# Designing a minibinder for a ribonuclease P protein

A valine sits on a strand of the ribonuclease P protein component from Alphaproteobacteria, a small nonpolar side chain in a site rich in lysine and arginine. What should an 88-residue helical minibinder offer such a surface? Every structure and binding outcome here is computed, and nothing has been measured.

Target sequence: MSRMEVLKKRNEFKLASGGKKFVTPSFIFLEHNLEDKMHSSPKIGYTASKKIGTSVLRNKAKRRMRSVVSDVFINYAKQDTNYVMIARKAILDYPYESLKSDLESLCKKI

Starting binder: MSEEVLKRAEEFIKEVKKNPKFKKHDRYVEDAAEDLLDDYLKYGKLEEVEVFKLLDSLAKKLSKAKTDEEIDQVFADFFYEQEKDDIQ

A model of the two together, with the target as the first chain:
């Protein structure tokens, strides 16, 4: 299974705040369409607030997000678009099948 | 612990939930109030007056929203604003 390219630059995360925002019970999802149509691969950044807890818990949240992106979102990601997925507190104990279903529903709106 | 803050949050939840316009968003109403209470009680990020202002602002935005999509957007903006300074 292919994997998406990962956003690494802080400025790219900040610029995504100007894009479209979606919320689910377990995550916030940002979509930022790039103005320059360079035919670039889609990129996604993963983040979790300090409210999630320690670095162990934040890494768990990011692993769950990467998994559901690989299972679901990779087939919907558009070129010339940056995405940011932000963990909410509930993601740590949210059923994985519900996480998948929420992301699938969101993909139909993008 | 301020009893006034807790009562205001409970009033917010009750007022929004009694309007059938928001019946699909019960979890988000509760989450919003809980997030602000946590910032006040647990994290010390907000003072009492700031909790009141944020709840009032959210209630006003919800009252103006006409569709489920607009209500979704009000909550998405709210939750993003609460998290953006903590994101790394």
């Amino acid at each position: 299974m292919s994997r998406m390219e990962v956003l690494k630059k802080r400025n790219e995360f900040k610029l995504a705040s100007g894009g479209k925002k979606f919320v689910t019970p377990s995550f916030i999802f940002l979509e930022h369409n790039l103005e320059d149509k360079m035919h670039s691969s889609p990129k996604i950044g993963y983040t979790a607030s300090k409210k999630i807890g320690t670095s162990v818990l934040r890494n768990k949240a990011k692993r769950r997000m990467r998994s559901v992106v690989s299972d679901v979102f990779i087939n919907y990601a558009k070129q010339d678009t940056n995405y940011v997925m932000i963990a909410r507190k509930a993601i740590l104990d949210y059923p994985y099948e519900s996480l998948k279903s929420d992301l699938e529903s969101l993909c139909k709106k993008i | 612990m301020s009893e006034e803050v807790l009562k205001r949050a409970e009033e917010f939840i009750k007022e929004v939930k009694k309007n059938p316009k928001f019946k699909k968003h019960d979890r988000y109403v509760e989450d919003a109030a809980e997030d602000l209470l946590d910032d006040y009680l647990k994290y010390g990020k907000l003072e009492e007056v700031e909790v009141f202002k944020l709840l009032d602002s959210l209630a006003k935005k919800l009252s103006k929203a006409k569709t489920d999509e607009e209500i979704d957007q009000v909550f998405a903006d709210f939750f993003y604003e609460q998290e953006k300074d903590d994101i790394q």

Each round changes the parent, meaning the best design so far, and is judged against it.

## Round 1: L41E+E48K

The binder's Leu41, on helix 2, and Glu48, on helix 3, have no lasting contact with the target. Can changing their charges matter?

Prediction: The modelled interaction gets stronger, and both changes carry forward. Neither new side chain settles against the target, although binder Phe79 gains contact with target Val23. The contacts do not clearly explain the benefit.

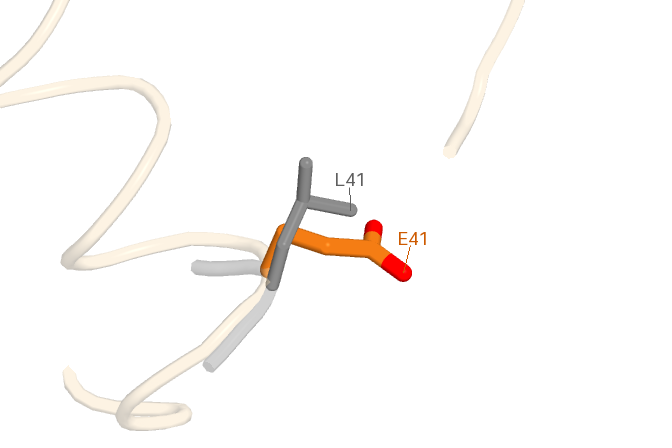
L41E, with the old side chain gray and the new one orange; target residues, blue in other close-ups, are too distant to appear. Dashes in these pictures mark polar contacts in a single prediction; a bond that most other predictions lack is treated as absent in the text.

## Round 2: R27K+Y28Q+E34D

On binder helix 2, Arg27 rests on target Pro25, and Glu34 grazes target Lys89. Binder Tyr28 covers the target's Val23, Thr24 and Pro25 and hydrogen-bonds to the Val23 backbone. What do smaller polar replacements do?

Prediction: They are expected to reduce affinity sharply, and the parent stays. No reliable binding arrangement emerges. Losing the tyrosine is a plausible cause, but its effect is not isolated.

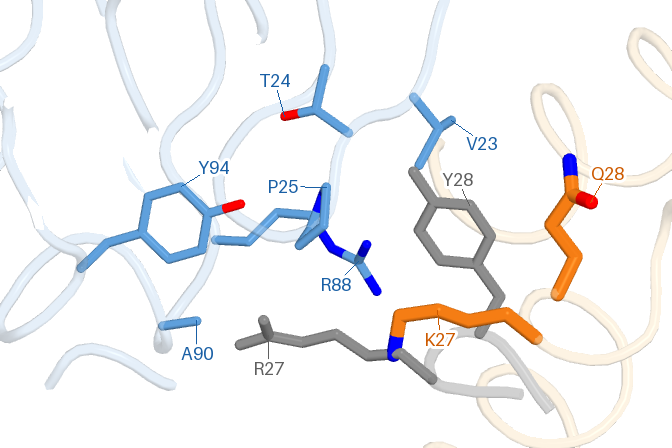
Y28Q and R27K beside target Val23, Thr24, Pro25 and Arg88.

## Round 3: Y28F+F75L

Binder Tyr28 keeps its ring but gives up the hydroxyl that can bond to the target backbone. Phe75, on binder helix 4, only brushes target Val23. How does this conservative pair fare?

Prediction: The modelled interaction gets much weaker, so the pair is dropped. The binder's placement becomes uncertain. The hydrogen bond may matter, though F75L could also disturb the binder's own packing.

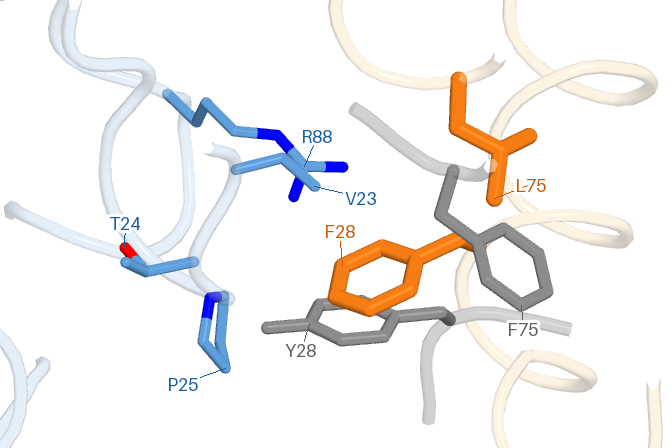
Y28F and F75L with target Val23, Thr24, Pro25 and Arg88.

## Round 4: Q73W

Binder Gln73, on helix 4, hydrogen-bonds to the backbone of target Lys21. What happens when a broad aromatic ring replaces its amide?

Prediction: The change is predicted to be very harmful and is discarded. The tryptophan hardly reaches target Lys21, and binder Glu83 loses contact with target Ile28. The bulky ring probably cannot reproduce the amide's bonding geometry.

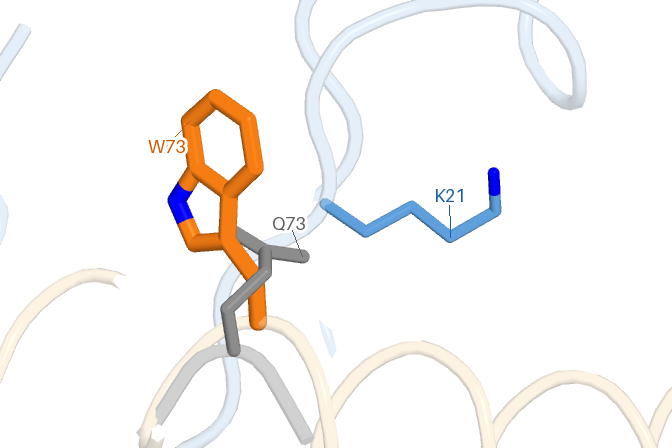
Q73W next to target Lys21.

## Round 5: D39T+I87V

Binder Asp39, on helix 2, forms a salt bridge with target Lys51. Ile87, in the binder's tail, lies against target Thr47 and Ile86. Does removing a charge and trimming the tail residue shift the balance?

Prediction: The pair is predicted to be harmless but no real improvement, so the parent stays. The threonine skims target Lys51, the valine retains target Ile86, and the backbone of binder Gln82 gains a hydrogen bond to target Lys51. That bond may offset the losses.

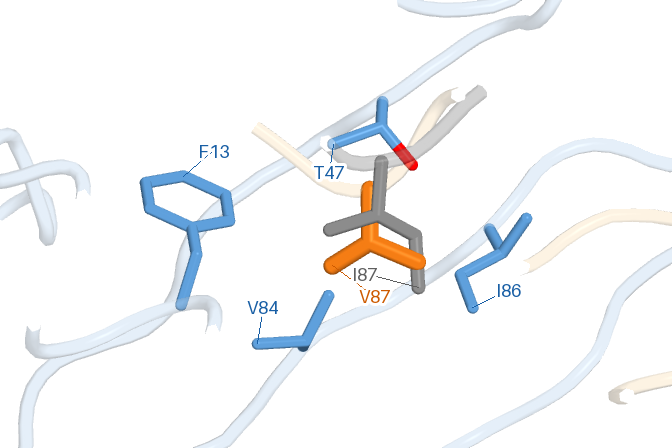
I87V among target Phe13, Thr47, Val84 and Ile86.

## Round 6: Y28H

Binder Tyr28 spans target Val23 through Pro25 and bonds to the backbone there. Can histidine, another ring able to hydrogen-bond, do the same job?

Prediction: A large loss of affinity is expected, and tyrosine stays. Histidine touches only target Val23, without the backbone bond. Binder Asp77 gains a salt bridge to target Lys21, while binder Asp86 leaves target Ser49. This single change suggests that tyrosine's reach matters, letting it pack and bond at once.

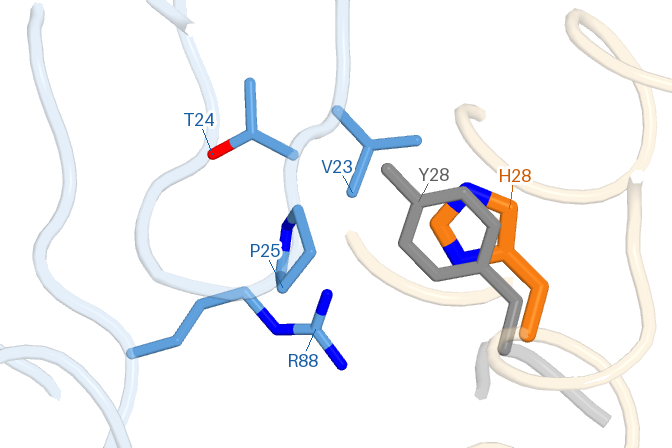
Y28H facing target Val23, Thr24, Pro25 and Arg88.

## Round 7: Y28D+D31Y

Binder Tyr28 lies over target Val23 through Pro25, and binder Asp31, a helical turn away, forms a salt bridge with target Arg88. What if the two trade places?

Prediction: The swap greatly weakens the modelled interaction and is not kept. The binder finds no dependable position. Its composition is unchanged, so each group probably needs to face its own partner.

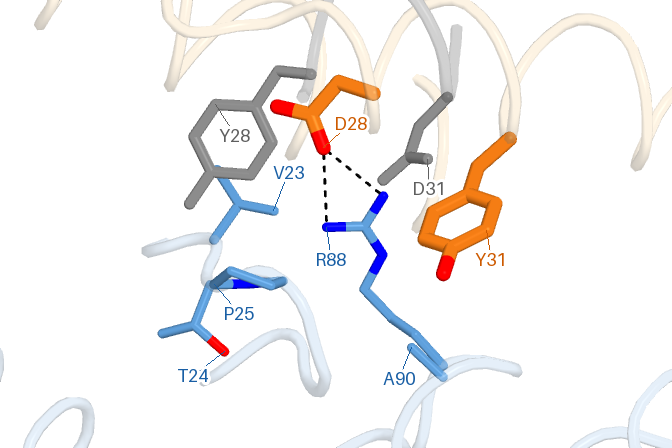
Y28D and D31Y near target Val23, Pro25, Arg88 and Ala90.

## Round 8: A76D

Binder Ala76, on helix 4, nestles against the target strand at Lys21, Phe22 and Val23. How does an aspartate fare so near a lysine?

Prediction: It is predicted to be severely harmful, and alanine remains. No well-defined complex forms in the model. The space probably suits a methyl group, whereas a carboxylate would crowd the strand and be costly to strip of water.

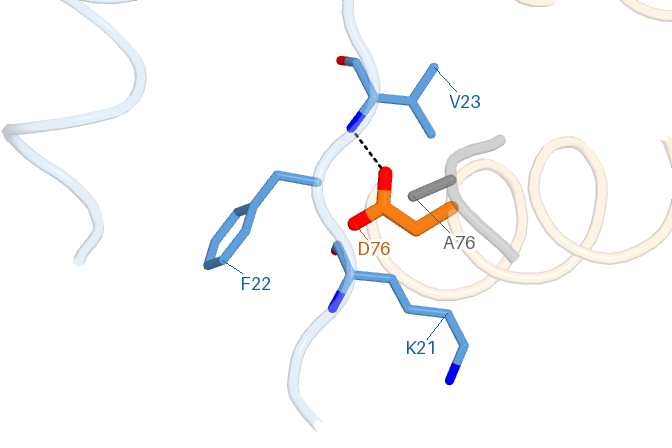
A76D against target Lys21, Phe22 and Val23.

## Round 9: Y80D+I87G

Binder Tyr80, on helix 4, sits among target Ser17, Lys21, Leu30 and Ile86, and binder Ile87 meets target Thr47 and Ile86. What follows from exchanging them for an acid and a glycine?

Prediction: Expected affinity falls steeply, so the parent stands. The variant has no trustworthy placement. Both changes remove nonpolar surface from around target Ile86, and either could be responsible.

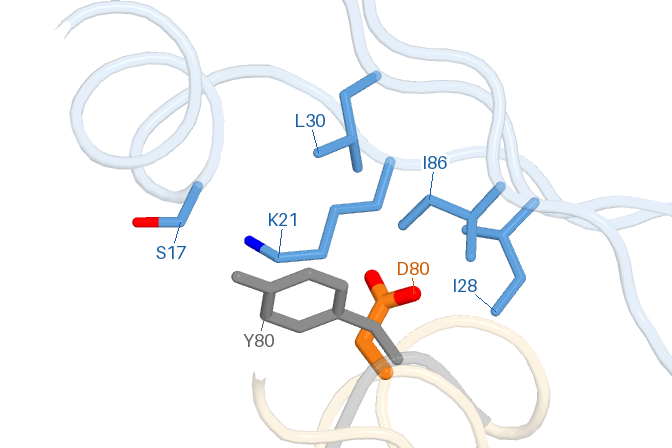
Y80D, laid onto the parent's pose, with target Ser17, Lys21, Ile28, Leu30 and Ile86.

## Round 10: D72M+A76N

Binder Asp72 lightly touches target Val23 and Lys109, a turn from where binder Ala76 meets the target strand. Do methionine and a neutral amide suit these spots?

Prediction: The modelled interaction becomes far weaker, and neither change is kept. The binding geometry is unresolved. Together with A76D, this hints at limited room at position 76, although D72M may contribute.

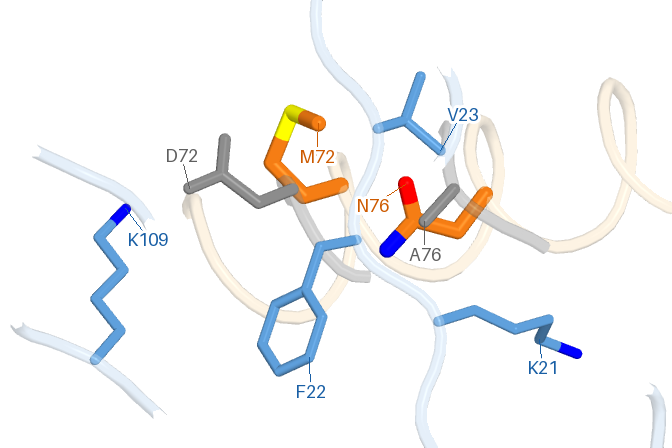
A76N and D72M with target Lys21, Phe22, Val23 and Lys109.

## Round 11: Y80K+D86E

Binder Tyr80 contacts the patch around target Leu30 and Ile86, while binder Asp86, at the end of helix 4, leans on target Ser49. Can lysine and a longer acid fill these roles?

Prediction: The combination is expected to reduce affinity greatly and is set aside. No convincing bound arrangement appears. Variants with either charge at position 80 have now fared poorly, which suggests a nonpolar preference, though each carries a second change.

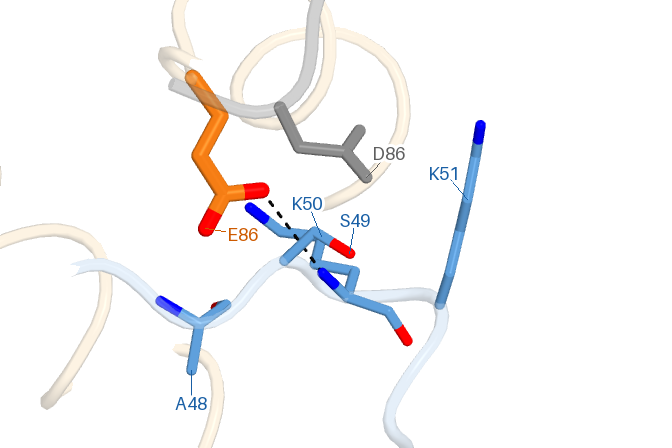
D86E beside target Ala48, Ser49, Lys50 and Lys51.

## Round 12: Y80F

Binder Tyr80 touches both the polar Ser17 and Lys21 and the nonpolar Leu30 and Ile86 of the target. What does removing just its hydroxyl do?

Prediction: The change is predicted to be helpful and joins the parent. Phenylalanine keeps the same neighbours. The ring apparently supplies the packing, and the hydroxyl may have been costly to bury.

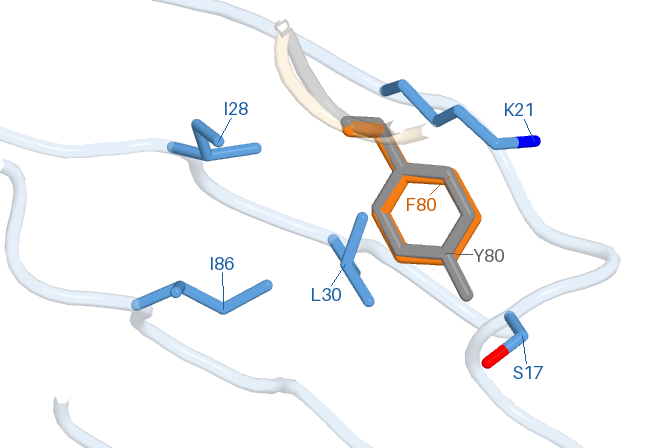
Y80F among target Ser17, Lys21, Ile28, Leu30 and Ile86.

## Round 13: Y28T+I87Y

Binder Ile87 now rests on target Phe13 and Ile86, and binder Tyr28 still bonds to the backbone of target Val23. What if the tail gains a ring while position 28 takes a short hydroxyl side chain?

Prediction: Much weaker binding is predicted, leaving the parent in place. The model cannot place the binder with confidence. Threonine probably lacks tyrosine's reach, and the effect of I87Y cannot be separated.

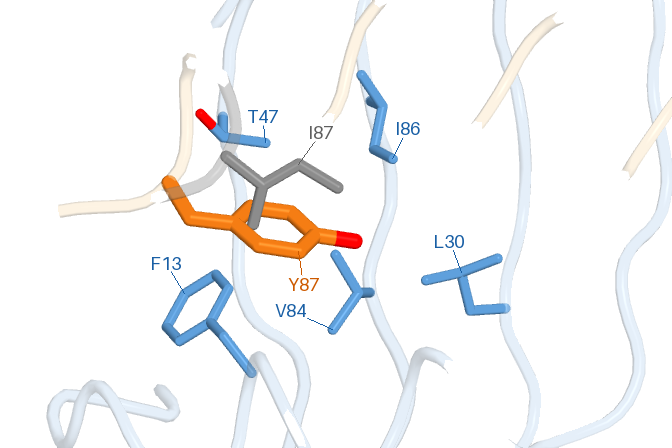
I87Y with target Phe13, Leu30, Thr47, Val84 and Ile86.

## Round 14: I13V+S63K+E83M

Binder Ile13, on helix 1, and Ser63, on helix 3, make no persistent target contact. Binder Glu83, on helix 4, touches target Ile28 and hydrogen-bonds to target Ser49. How do valine, lysine and methionine fare in their places?

Prediction: The trio is expected to enhance affinity and carries forward. The methionine contacts target Ile28, Ser49, Ile86 and Arg88, while the valine and lysine stay off the interface. Binder Phe79 loses target Ile28, and binder Ile87 loses target Phe13. Broader packing by methionine is a plausible explanation, but no variant tests it alone.

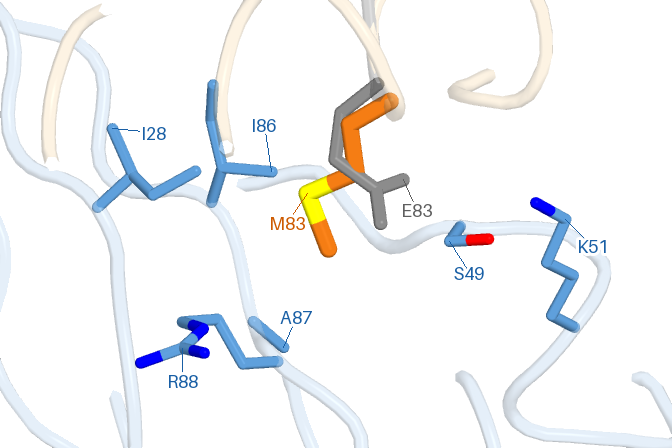
E83M amid target Ile28, Ser49, Ile86 and Arg88.

## Round 15: D39N+F75Y+D86Q

Binder Asp39 and Asp86 both now form salt bridges with target Lys51, and Asp86 shares a backbone-to-backbone hydrogen bond with target Lys50. Binder Phe75 grazes target Val23. What comes of turning the acids into amides and adding a hydroxyl to the ring?

Prediction: The set is predicted to be very harmful and is dropped. The asparagine hydrogen-bonds to target Lys51, the glutamine bonds to target Ser49 and touches Lys51, and the tyrosine makes no lasting contact. Binder Met83 loses target Arg88, while binder Phe79 gains target Val23. Neutral hydrogen bonds may be poor substitutes for charge pairing. Since round 5 tolerates losing Asp39, suspicion falls more on losing Asp86, or both acids together.

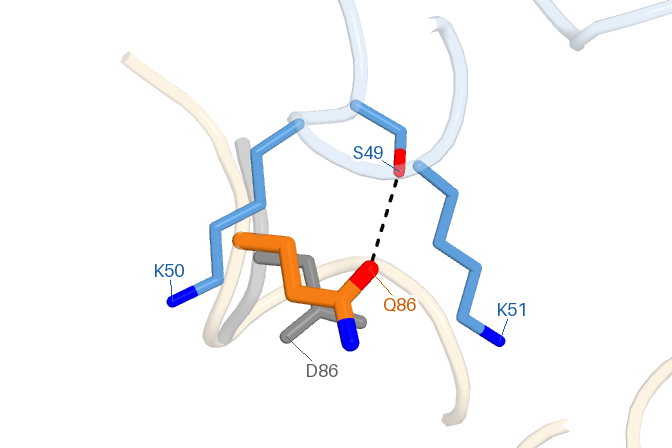
D86Q near target Ser49, Lys50 and Lys51.

## Round 16: Y28Q+D77N+D86Y

Binder Tyr28 covers target Val23 through Pro25, binder Asp77 just reaches target Lys21, and binder Asp86 holds target Lys50 and Lys51. What do two amides and a new ring bring?

Prediction: The modelled interaction weakens drastically, and the parent is retained. No reliable complex emerges. Losing both the tyrosine and a salt bridge is a likely reason, though their shares are unknown.

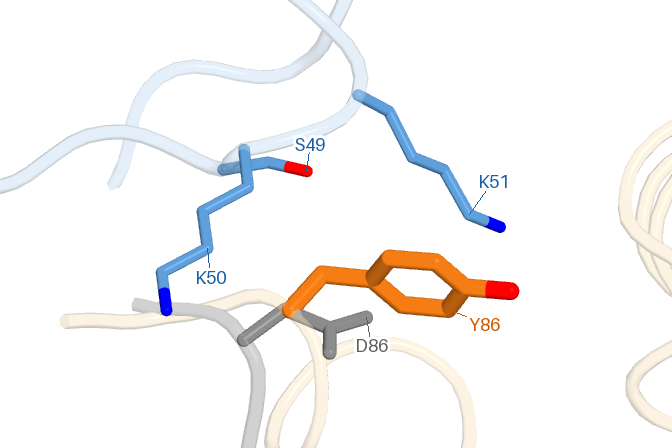
D86Y alongside target Ser49, Lys50 and Lys51.

## The resulting design

The best design comes from round 14 and carries I13V+L41E+E48K+S63K+Y80F+E83M. Its modelled interaction is far stronger than the starting binder's, and its interface is predicted with confidence.

Final binder: MSEEVLKRAEEFVKEVKKNPKFKKHDRYVEDAAEDLLDDYEKYGKLEKVEVFKLLDSLAKKLKKAKTDEEIDQVFADFFFEQMKDDIQ

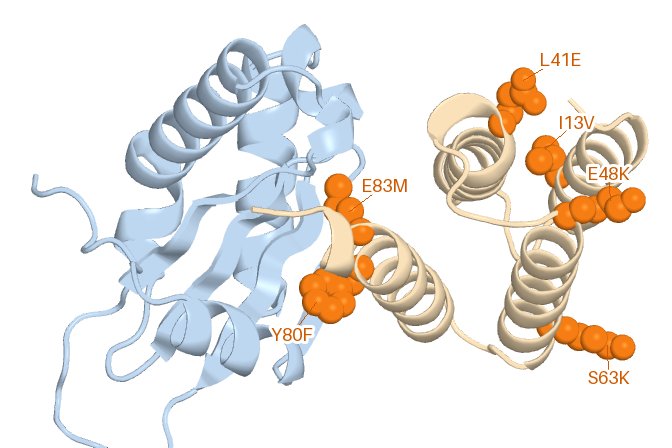
The whole final complex, with the target pale blue, the binder pale orange and side chains that differ from the start as orange spheres.

## What does this target want?

Along the target's Lys21 to Pro25 stretch, the predictions favor backbone hydrogen bonds from binder Tyr28 and Gln73, with a small alanine at binder position 76. Over target Ile28, Leu30 and Ile86, they favor nonpolar binder side chains: phenylalanine at 80, probably methionine at 83, and isoleucine or perhaps valine at 87. Around this core, binder acids meet target bases, with Asp31 facing Arg88, Asp72 facing Lys109, and Asp39 and Asp86 facing Lys51.

The predictions argue against replacing binder Tyr28, putting tryptophan at 73 or placing a larger polar residue at 76. Less certainly, because the evidence comes from combined changes, they also disfavor a charge at binder position 80 and the removal of both acids beside target Lys51.